A binder for this site had to cover aliphatic side chains from helices, strands and loops while also accommodating the histidines, charged groups and exposed backbone among them. The target was the mRNA-degrading endonuclease toxin of a MazEF toxin-antitoxin module from Streptomycetaceae, and the binder was a 125-residue nanobody. All structures and outcomes here were computed predictions, with nothing measured at the bench.

Target sequence: MTEIQRGSVWRVPTVGRDRTVLVVQHNAVIKHHPGGVACLIIQEVEDARDTLLTVVIEEPVRGAVMASDGHQFRPLRFEQGKCLGYLSAEDMERVNTALRAALDL

Starting nanobody: QVQLQESGGGLVQAGGSLRLSCAASGGTISSYTMGWFRQAPGKEREFVAASNWLLDGTYYADSVRGRFTISRDNAKNTVYLEMNSLKPEDTAVYYCAAAGPFAPGIRRPESLDFWGQGTQVTVSS

Computed backbone of the complex, before any changes:
Amino acid sequence: MTEIQRGSVWRVPTVGRDRTVLVVQHNAVIKHHPGGVACLIIQEVEDARDTLLTVVIEEPVRGAVMASDGHQFRPLRFEQGKCLGYLSAEDMERVNTALRAALDL
Amino acid sequence: QVQLQESGGGLVQAGGSLRLSCAASGGTISSYTMGWFRQAPGKEREFVAASNWLLDGTYYADSVRGRFTISRDNAKNTVYLEMNSLKPEDTAVYYCAAAGPFAPGIRRPESLDFWGQGTQVTVSS
């Protein structure tokens, strides 16, 4: 299985439908975490609310990363899913900025 | 459910140093945002420090910045607070606390879901 890493984009099976998600969990945690992997949902741009916490990306897929909508997915979900690629460093920094705002840090 | 136990408190002279430990069981600290709070007699519980590793960040109250350091040891499932240049006003019960990785407003005590029992730190003049 492709390694789960921060900044990777995956299509994962969930109840009812597949989801496109961005991994935001720190890699050191993924390596030793027995539970869930922290992710943000990527929605279709036309379906996403246009807020200051929404990050529109073009690669590896066109979509809207929702920094206000975090979820954890078990590693098994990724084994049954597919890695679609990685965000650029520039796009990940935009996501990090949105996460700081969403977490009120 | 994660359970937290603080240790390392005690009596120390002003200018001294102390390291607090927070051992976790029933859950892995890597699944949580971890924080330290303190409460002096007659005062409200206040934020001291936090570690949020989605962003690989540490955060400090202004009153302790530069003197206190939060750190983690994932292999030991333990969070530390290293306190240097201690002052009498640092005297308080210190609490370890945890919340999910996406919990907002972690500086506020009401945003934390799990709490330890506390360890007393007393700084004498």

Numbering ran sequentially along each chain, with no antibody scheme applied. In the starting model, the binder's CDR1 touched target Val29, while CDR2 spanned target Arg6, Val24, His26, Val29 and the C-terminal region. CDR3 lay against the strands around target Ala38 and His71 and along the end of the target chain, where binder Arg108 formed a salt bridge with target Asp104. Each variant was built from and compared with the reference, meaning the best design up to that point.

Binding-wise, the W53G variant was predicted to be impaired. Binder Trp53, in CDR2, had rested against target Val29, and with glycine there the complex could not be placed reliably. Removing the side chain probably cost nonpolar contact and made the loop more flexible. Tryptophan was retained.

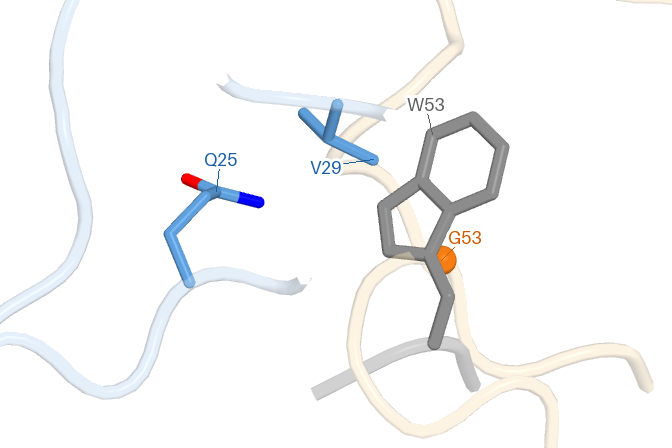
W53G laid onto the reference pose, with the old side chain in gray, the new residue in orange, and target Gln25 and Val29 in blue. Throughout, dashed lines are the polar contacts of just the one model drawn; the text goes by what most predictions agree on, which may be fewer bonds.

The thing to know about L54Y was that it greatly weakened the modelled interaction. Binder Leu54, in CDR2, had packed against target Val24 and made a backbone hydrogen bond to target Arg6. The tyrosine variant had no dependable pose and was discarded. A long, rigid phenol may have been too large for this space.

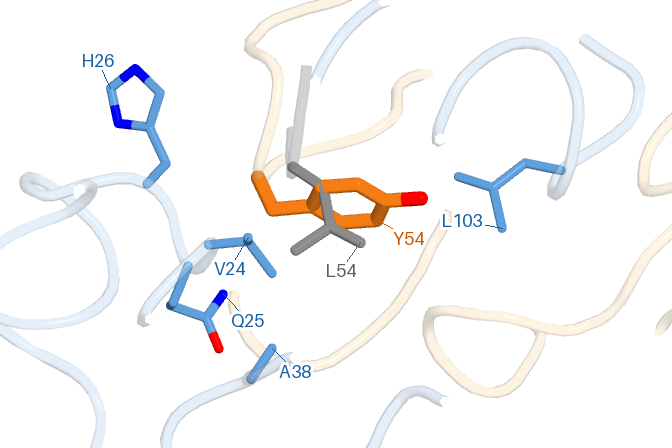
L54Y laid onto the reference pose, near target Val24, Gln25, His26, Ala38 and Leu103.

The F102A variant was dropped, with far worse predicted binding. In CDR3, binder Phe102 had contacted target Val24, Ala38, Leu40, Gly70 and His71, whereas alanine left the docking uncertain. A methyl group presumably could not span the patch that the ring had covered.

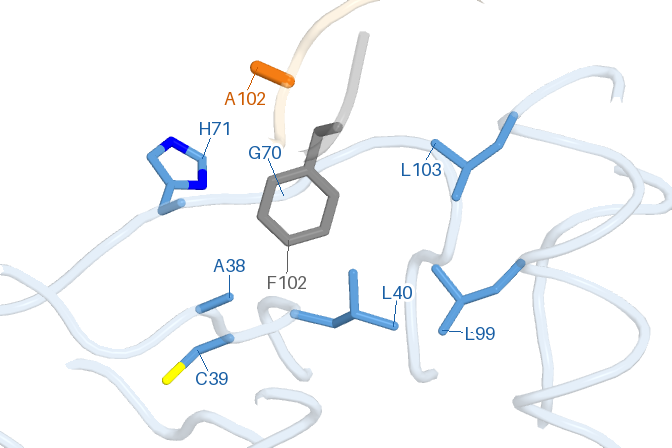
F102A laid onto the reference pose, with target residues including Ala38, Leu40, Gly70 and His71.

F102T in the binder, compared with the reference, produced much looser computed binding. No convincing arrangement replaced the ring's packing on the target strands. Threonine likely left much of that surface uncovered while bringing a hydroxyl into largely nonpolar surroundings, and it was not kept.

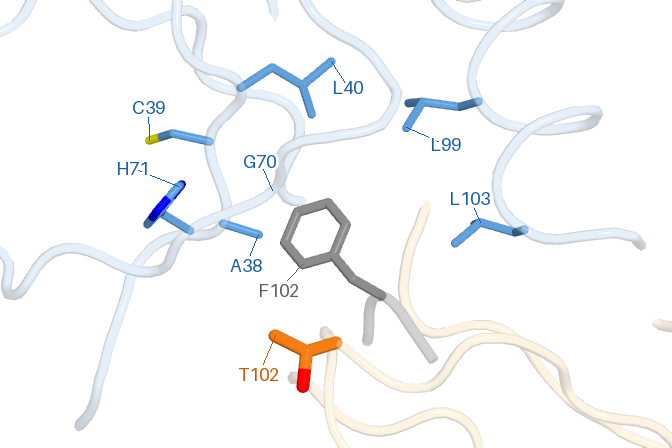
F102T superimposed on the reference pose, near target Ala38, Cys39, Leu40, Gly70 and His71.

Y59F and G105D were made together, and their predicted consequence for complex formation was a large loss. Binder Tyr59 in CDR2 had leaned on target Leu105, and binder Gly105 in CDR3 had shared a main-chain hydrogen bond with target Leu103. The rejected pair gave no reliable pose. Aspartate might have strained the loop or been repelled by target Asp104, but its effect could not be separated from that of losing the tyrosine hydroxyl.

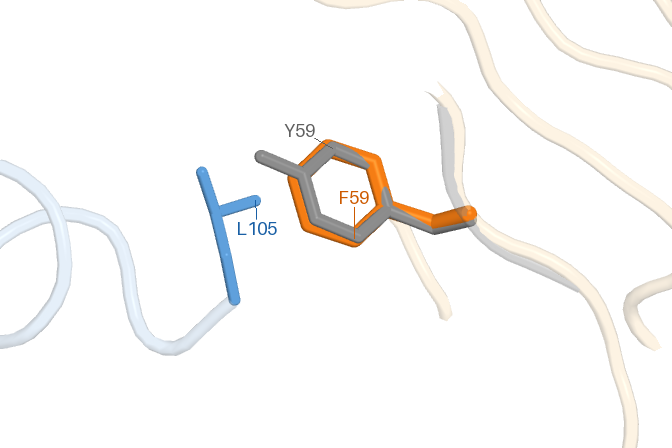
Y59F, from the Y59F and G105D variant laid onto the reference pose, beside target Leu105.

The expectation for F102I was much weaker binding. Isoleucine kept this CDR3 position hydrophobic, yet the contacts with target Val24 and the strands gave way to an uncertain placement. Together with the alanine and threonine results, this suggested that the patch needed the reach and flat face of a ring. Binder Phe102 stayed.

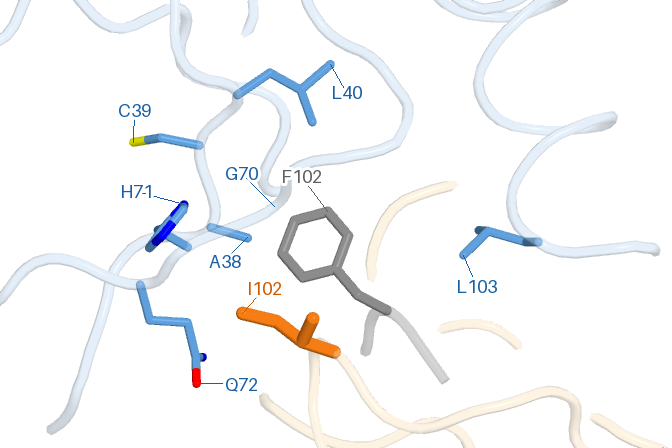
F102I laid onto the reference pose, near target Ala38, Leu40, Gly70, His71 and Gln72.

In terms of predicted binding, the W53L variant was improved. Binder Leu53 kept the packing on target Val29 and added a backbone-to-backbone hydrogen bond with target His26, while binder Asn74, in the framework, came against target His32. Leucine may have let CDR2 settle closer than tryptophan did while supplying the nonpolar surface that glycine lacked. This variant became the reference.

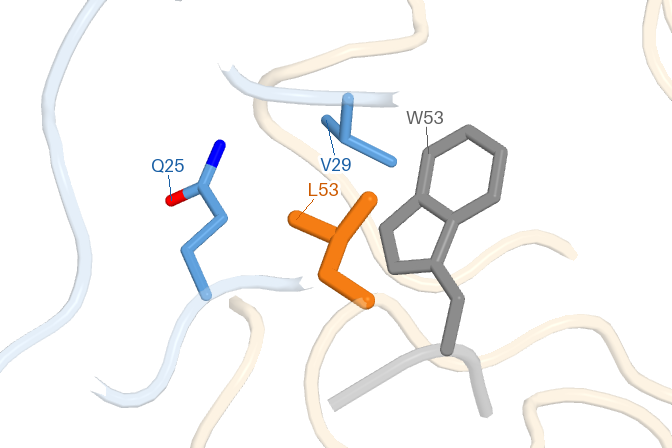
W53L beside target Gln25 and Val29.

The main point about N52L was that it strengthened the computed interaction. Binder Asn52, in CDR2, had only grazed target Leu103, whereas leucine packed against target Leu105. An aliphatic side chain plausibly suited these leucines better than an amide did. Elsewhere, binder Ser30 gained contact with target His33 and binder Leu54 with target Leu103, although binder Phe102 lost its packing on target Val24 and Leu40. N52L was carried forward with W53L.

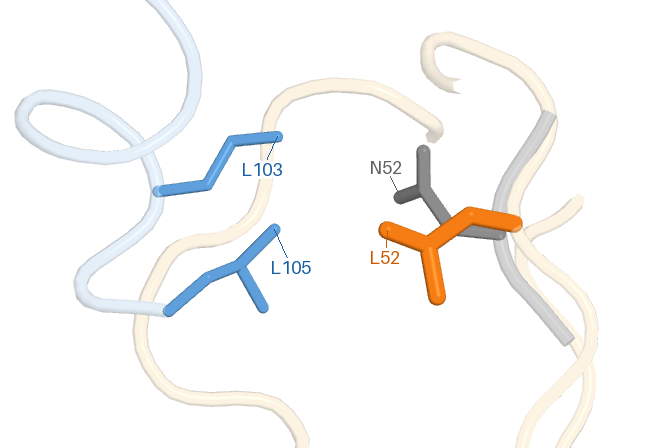
N52L beside target Leu103 and Leu105.

The variant combining L54V and A103K was a keeper, predicted to bind better. Binder Val54 preserved the backbone hydrogen bond to target Arg6 and the packing on target Val24, but no longer reached target Leu103. In CDR3, binder Lys103 only brushed that leucine, as alanine had. Binder Phe102 regained target Val24 and Leu40, while binder Ser30 stopped packing on target His33. The smaller valine may have let the ring reseat, though this comparison alone could credit neither substitution. Both entered the reference.

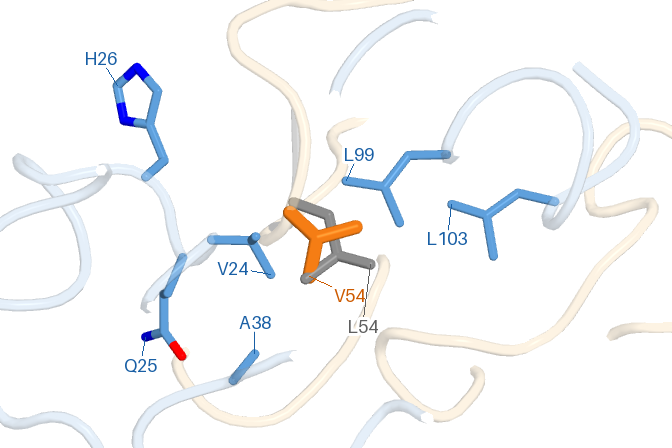
L54V, from the L54V and A103K variant, among target Val24, Gln25, His26, Ala38, Leu99 and Leu103.

Set against that reference, L55R produced far looser predicted binding. Binder Leu55, in CDR2, had lain along a target helix at Asn96, Leu99 and Arg100, and the arginine variant found no well-defined pose. It probably disrupted this packing and placed a positive charge near target Arg6 and Arg100. Leucine was retained.

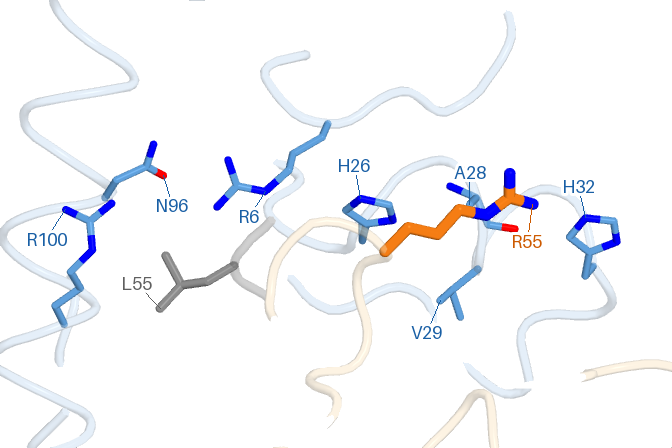
L55R laid onto the reference pose, with target residues including Arg6, His26, Asn96 and Arg100.

For P104Y, the modelled consequence for complex formation was a loss. Binder Pro104, in CDR3, had packed on target Leu103, and tyrosine touched both that residue and target Asp104. Binder Phe102 also gained target Leu99, but binder Asp56 in CDR2 lost its hydrogen bond and packing with target His26. Proline's constraint on the loop may have been worth more than the added surface, although the contacts did not establish this. The substitution was set aside.

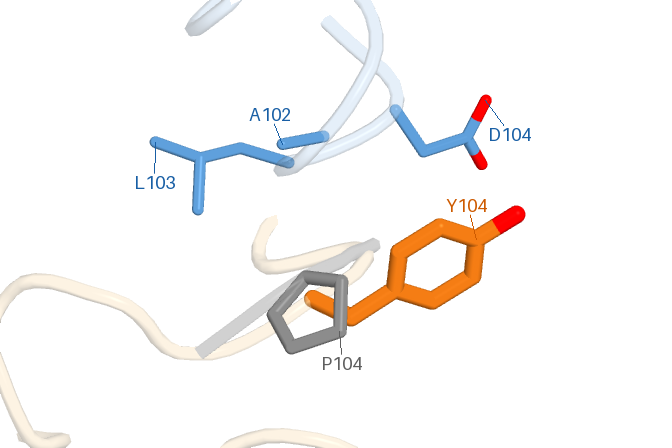
P104Y beside target Ala102, Leu103 and Asp104.

The reversion K103A was expected to leave binding about unchanged. Either side chain at this CDR3 position made only glancing contact with target Leu103. Because the variant kept binder Val54 without the lysine, it pointed to L54V as the likely source of the earlier paired gain. The reference kept Lys103.

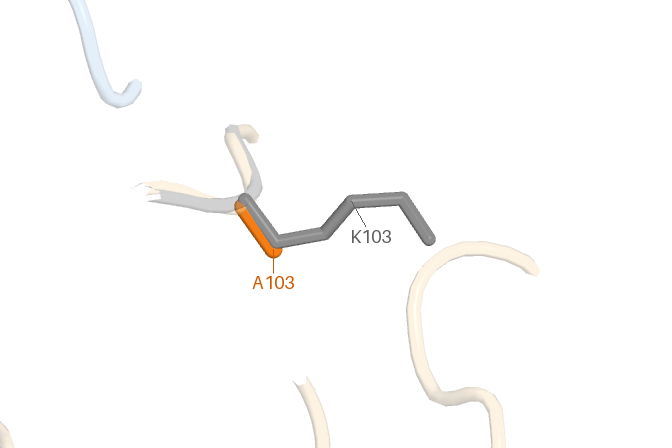
K103A, with no target residue close enough to be drawn.

As to predicted binding, the T28N variant was essentially unchanged. Binder Thr28, in CDR1, had just skimmed target Gly35, and asparagine made no consistent contact. The backbone bond from binder Val54 to target Arg6 disappeared, as did the bond and packing between binder Asp56 and target His26. The contacts did not explain why these losses were tolerated. Threonine stayed.

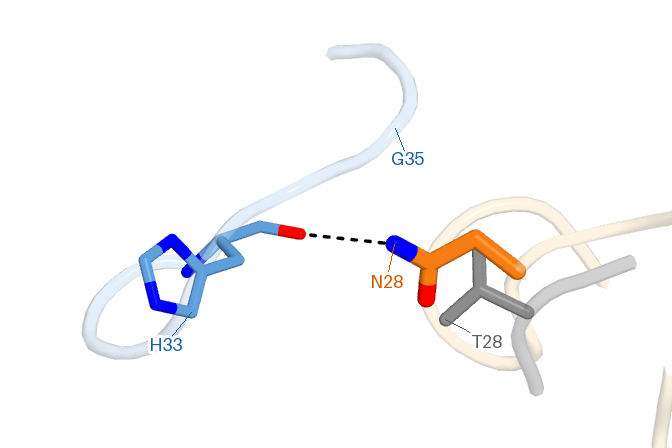
T28N near target His33 and Gly35.

What stood out about T28S was that it left the modelled interaction much as it was. Serine exchanged threonine's marginal contact with target Gly35 for an equally marginal one with target His33. The threonine methyl therefore seemed to matter little at this edge of the interface, and the reference stood.

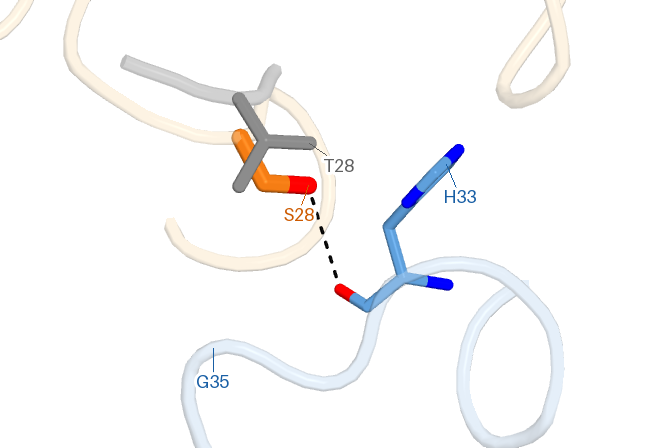
T28S near target His33 and Gly35.

The variant carrying S30V and V54L was one to drop, computed to bind far worse. In the reference, binder Ser30 in CDR1 hydrogen-bonded to the backbone of target His33 and Gly35. Valine, lacking a hydroxyl, packed on target Val29 instead. Binder Leu54 made the same contacts with target Arg6 and Val24 as Val54 had. Lost hydrogen bonds and the reversal of an apparently useful substitution could both have contributed, in unknown proportions.

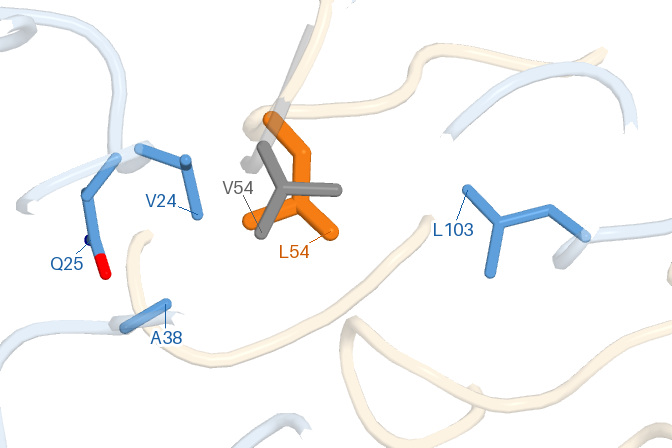
V54L, from the S30V and V54L variant, near target Val24, Gln25, Ala38 and Leu103.

T28Y in the binder, compared with the reference, produced roughly equivalent predicted binding. Where threonine had scarcely reached target Gly35, tyrosine lay against target Pro34. Aromatic rings often pair well with proline, but this peripheral contact may have been too exposed to add much. It was not adopted.

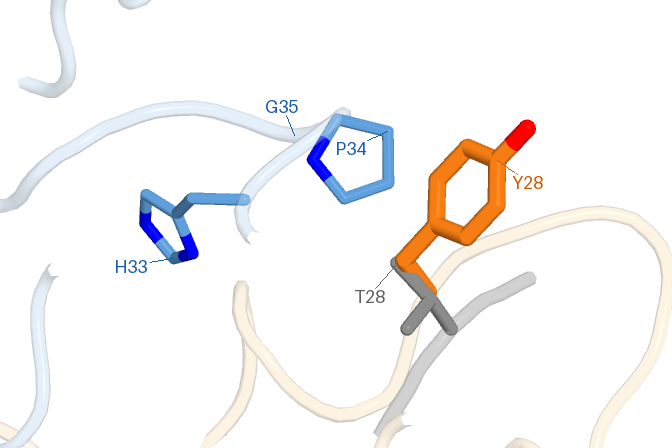
T28Y beside target His33, Pro34 and Gly35.

S30V was also paired with F102W, and the computed effect on complex formation was a loss. Binder Val30 gave up serine's hydrogen bonds to target His33 and Gly35, keeping only a faint touch on the histidine. Binder Trp102 covered the same target residues as phenylalanine, consistent with the patch accepting a ring. Binder Val54 lost its bond to target Arg6, and binder Asp56 its bond and packing with target His26. Neither substitution was tried alone, so the cost could not be assigned, and neither was kept.

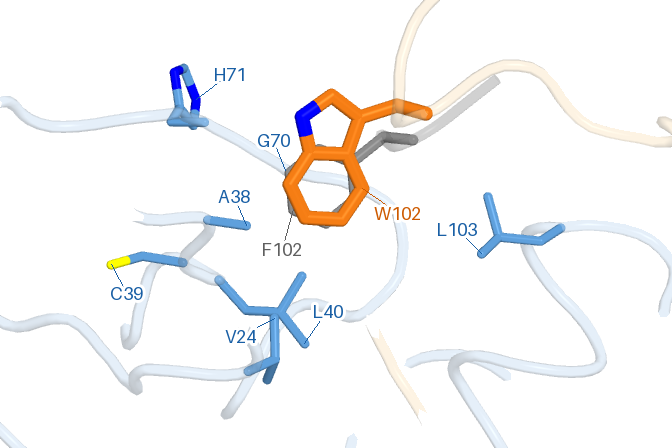
F102W, from the S30V and F102W variant, with target residues including Val24, Ala38, Leu40, Gly70 and His71.

The best design overall carried N52L, W53L, L54V and A103K. Its interface was modelled with confidence, and it was predicted to bind far better than the starting nanobody.

Final sequence: QVQLQESGGGLVQAGGSLRLSCAASGGTISSYTMGWFRQAPGKEREFVAASLLVLDGTYYADSVRGRFTISRDNAKNTVYLEMNSLKPEDTAVYYCAAAGPFKPGIRRPESLDFWGQGTQVTVSS

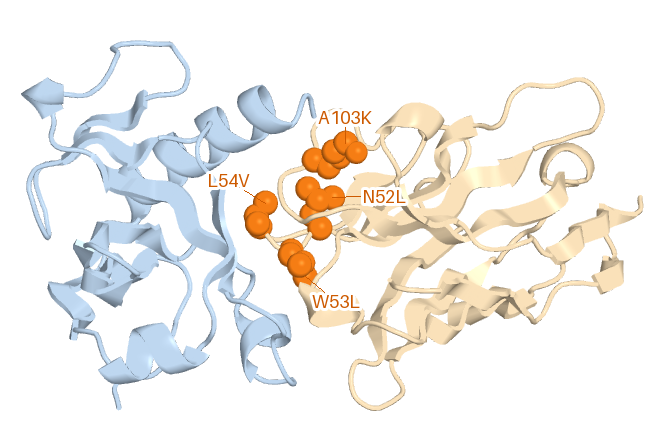
The whole final complex, with the target in pale blue, the binder in pale orange and the side chains that differ from the start as orange spheres.

Taken together, the predictions favored a binder with an aliphatic CDR2 and an aromatic anchor in CDR3. In CDR2, that meant binder Leu52 against target Leu105, Leu53 against target Val29, a compact Val54 against target Val24, and Leu55 along the helix bearing target Leu99. The loop's backbone also hydrogen-bonded to target His26 and Arg6. In CDR3, they favored Phe102 over the target strands and Pro104 beside target Leu103, with binder Gly105 bonding to that leucine's backbone. Keeping the hydroxyl of binder Ser30 near the backbone of target His33 and Gly35 looked prudent, although the evidence for binder Ser30, Tyr59 and Gly105 came only from paired substitutions.

Binder positions 28 and 103 tolerated the side chains tried and offered no clear gain. The binder changes that the predictions argued against were glycine at 53, a bulky aromatic at 54, arginine at 55, a smaller non-aromatic residue at 102, and tyrosine in place of proline at 104.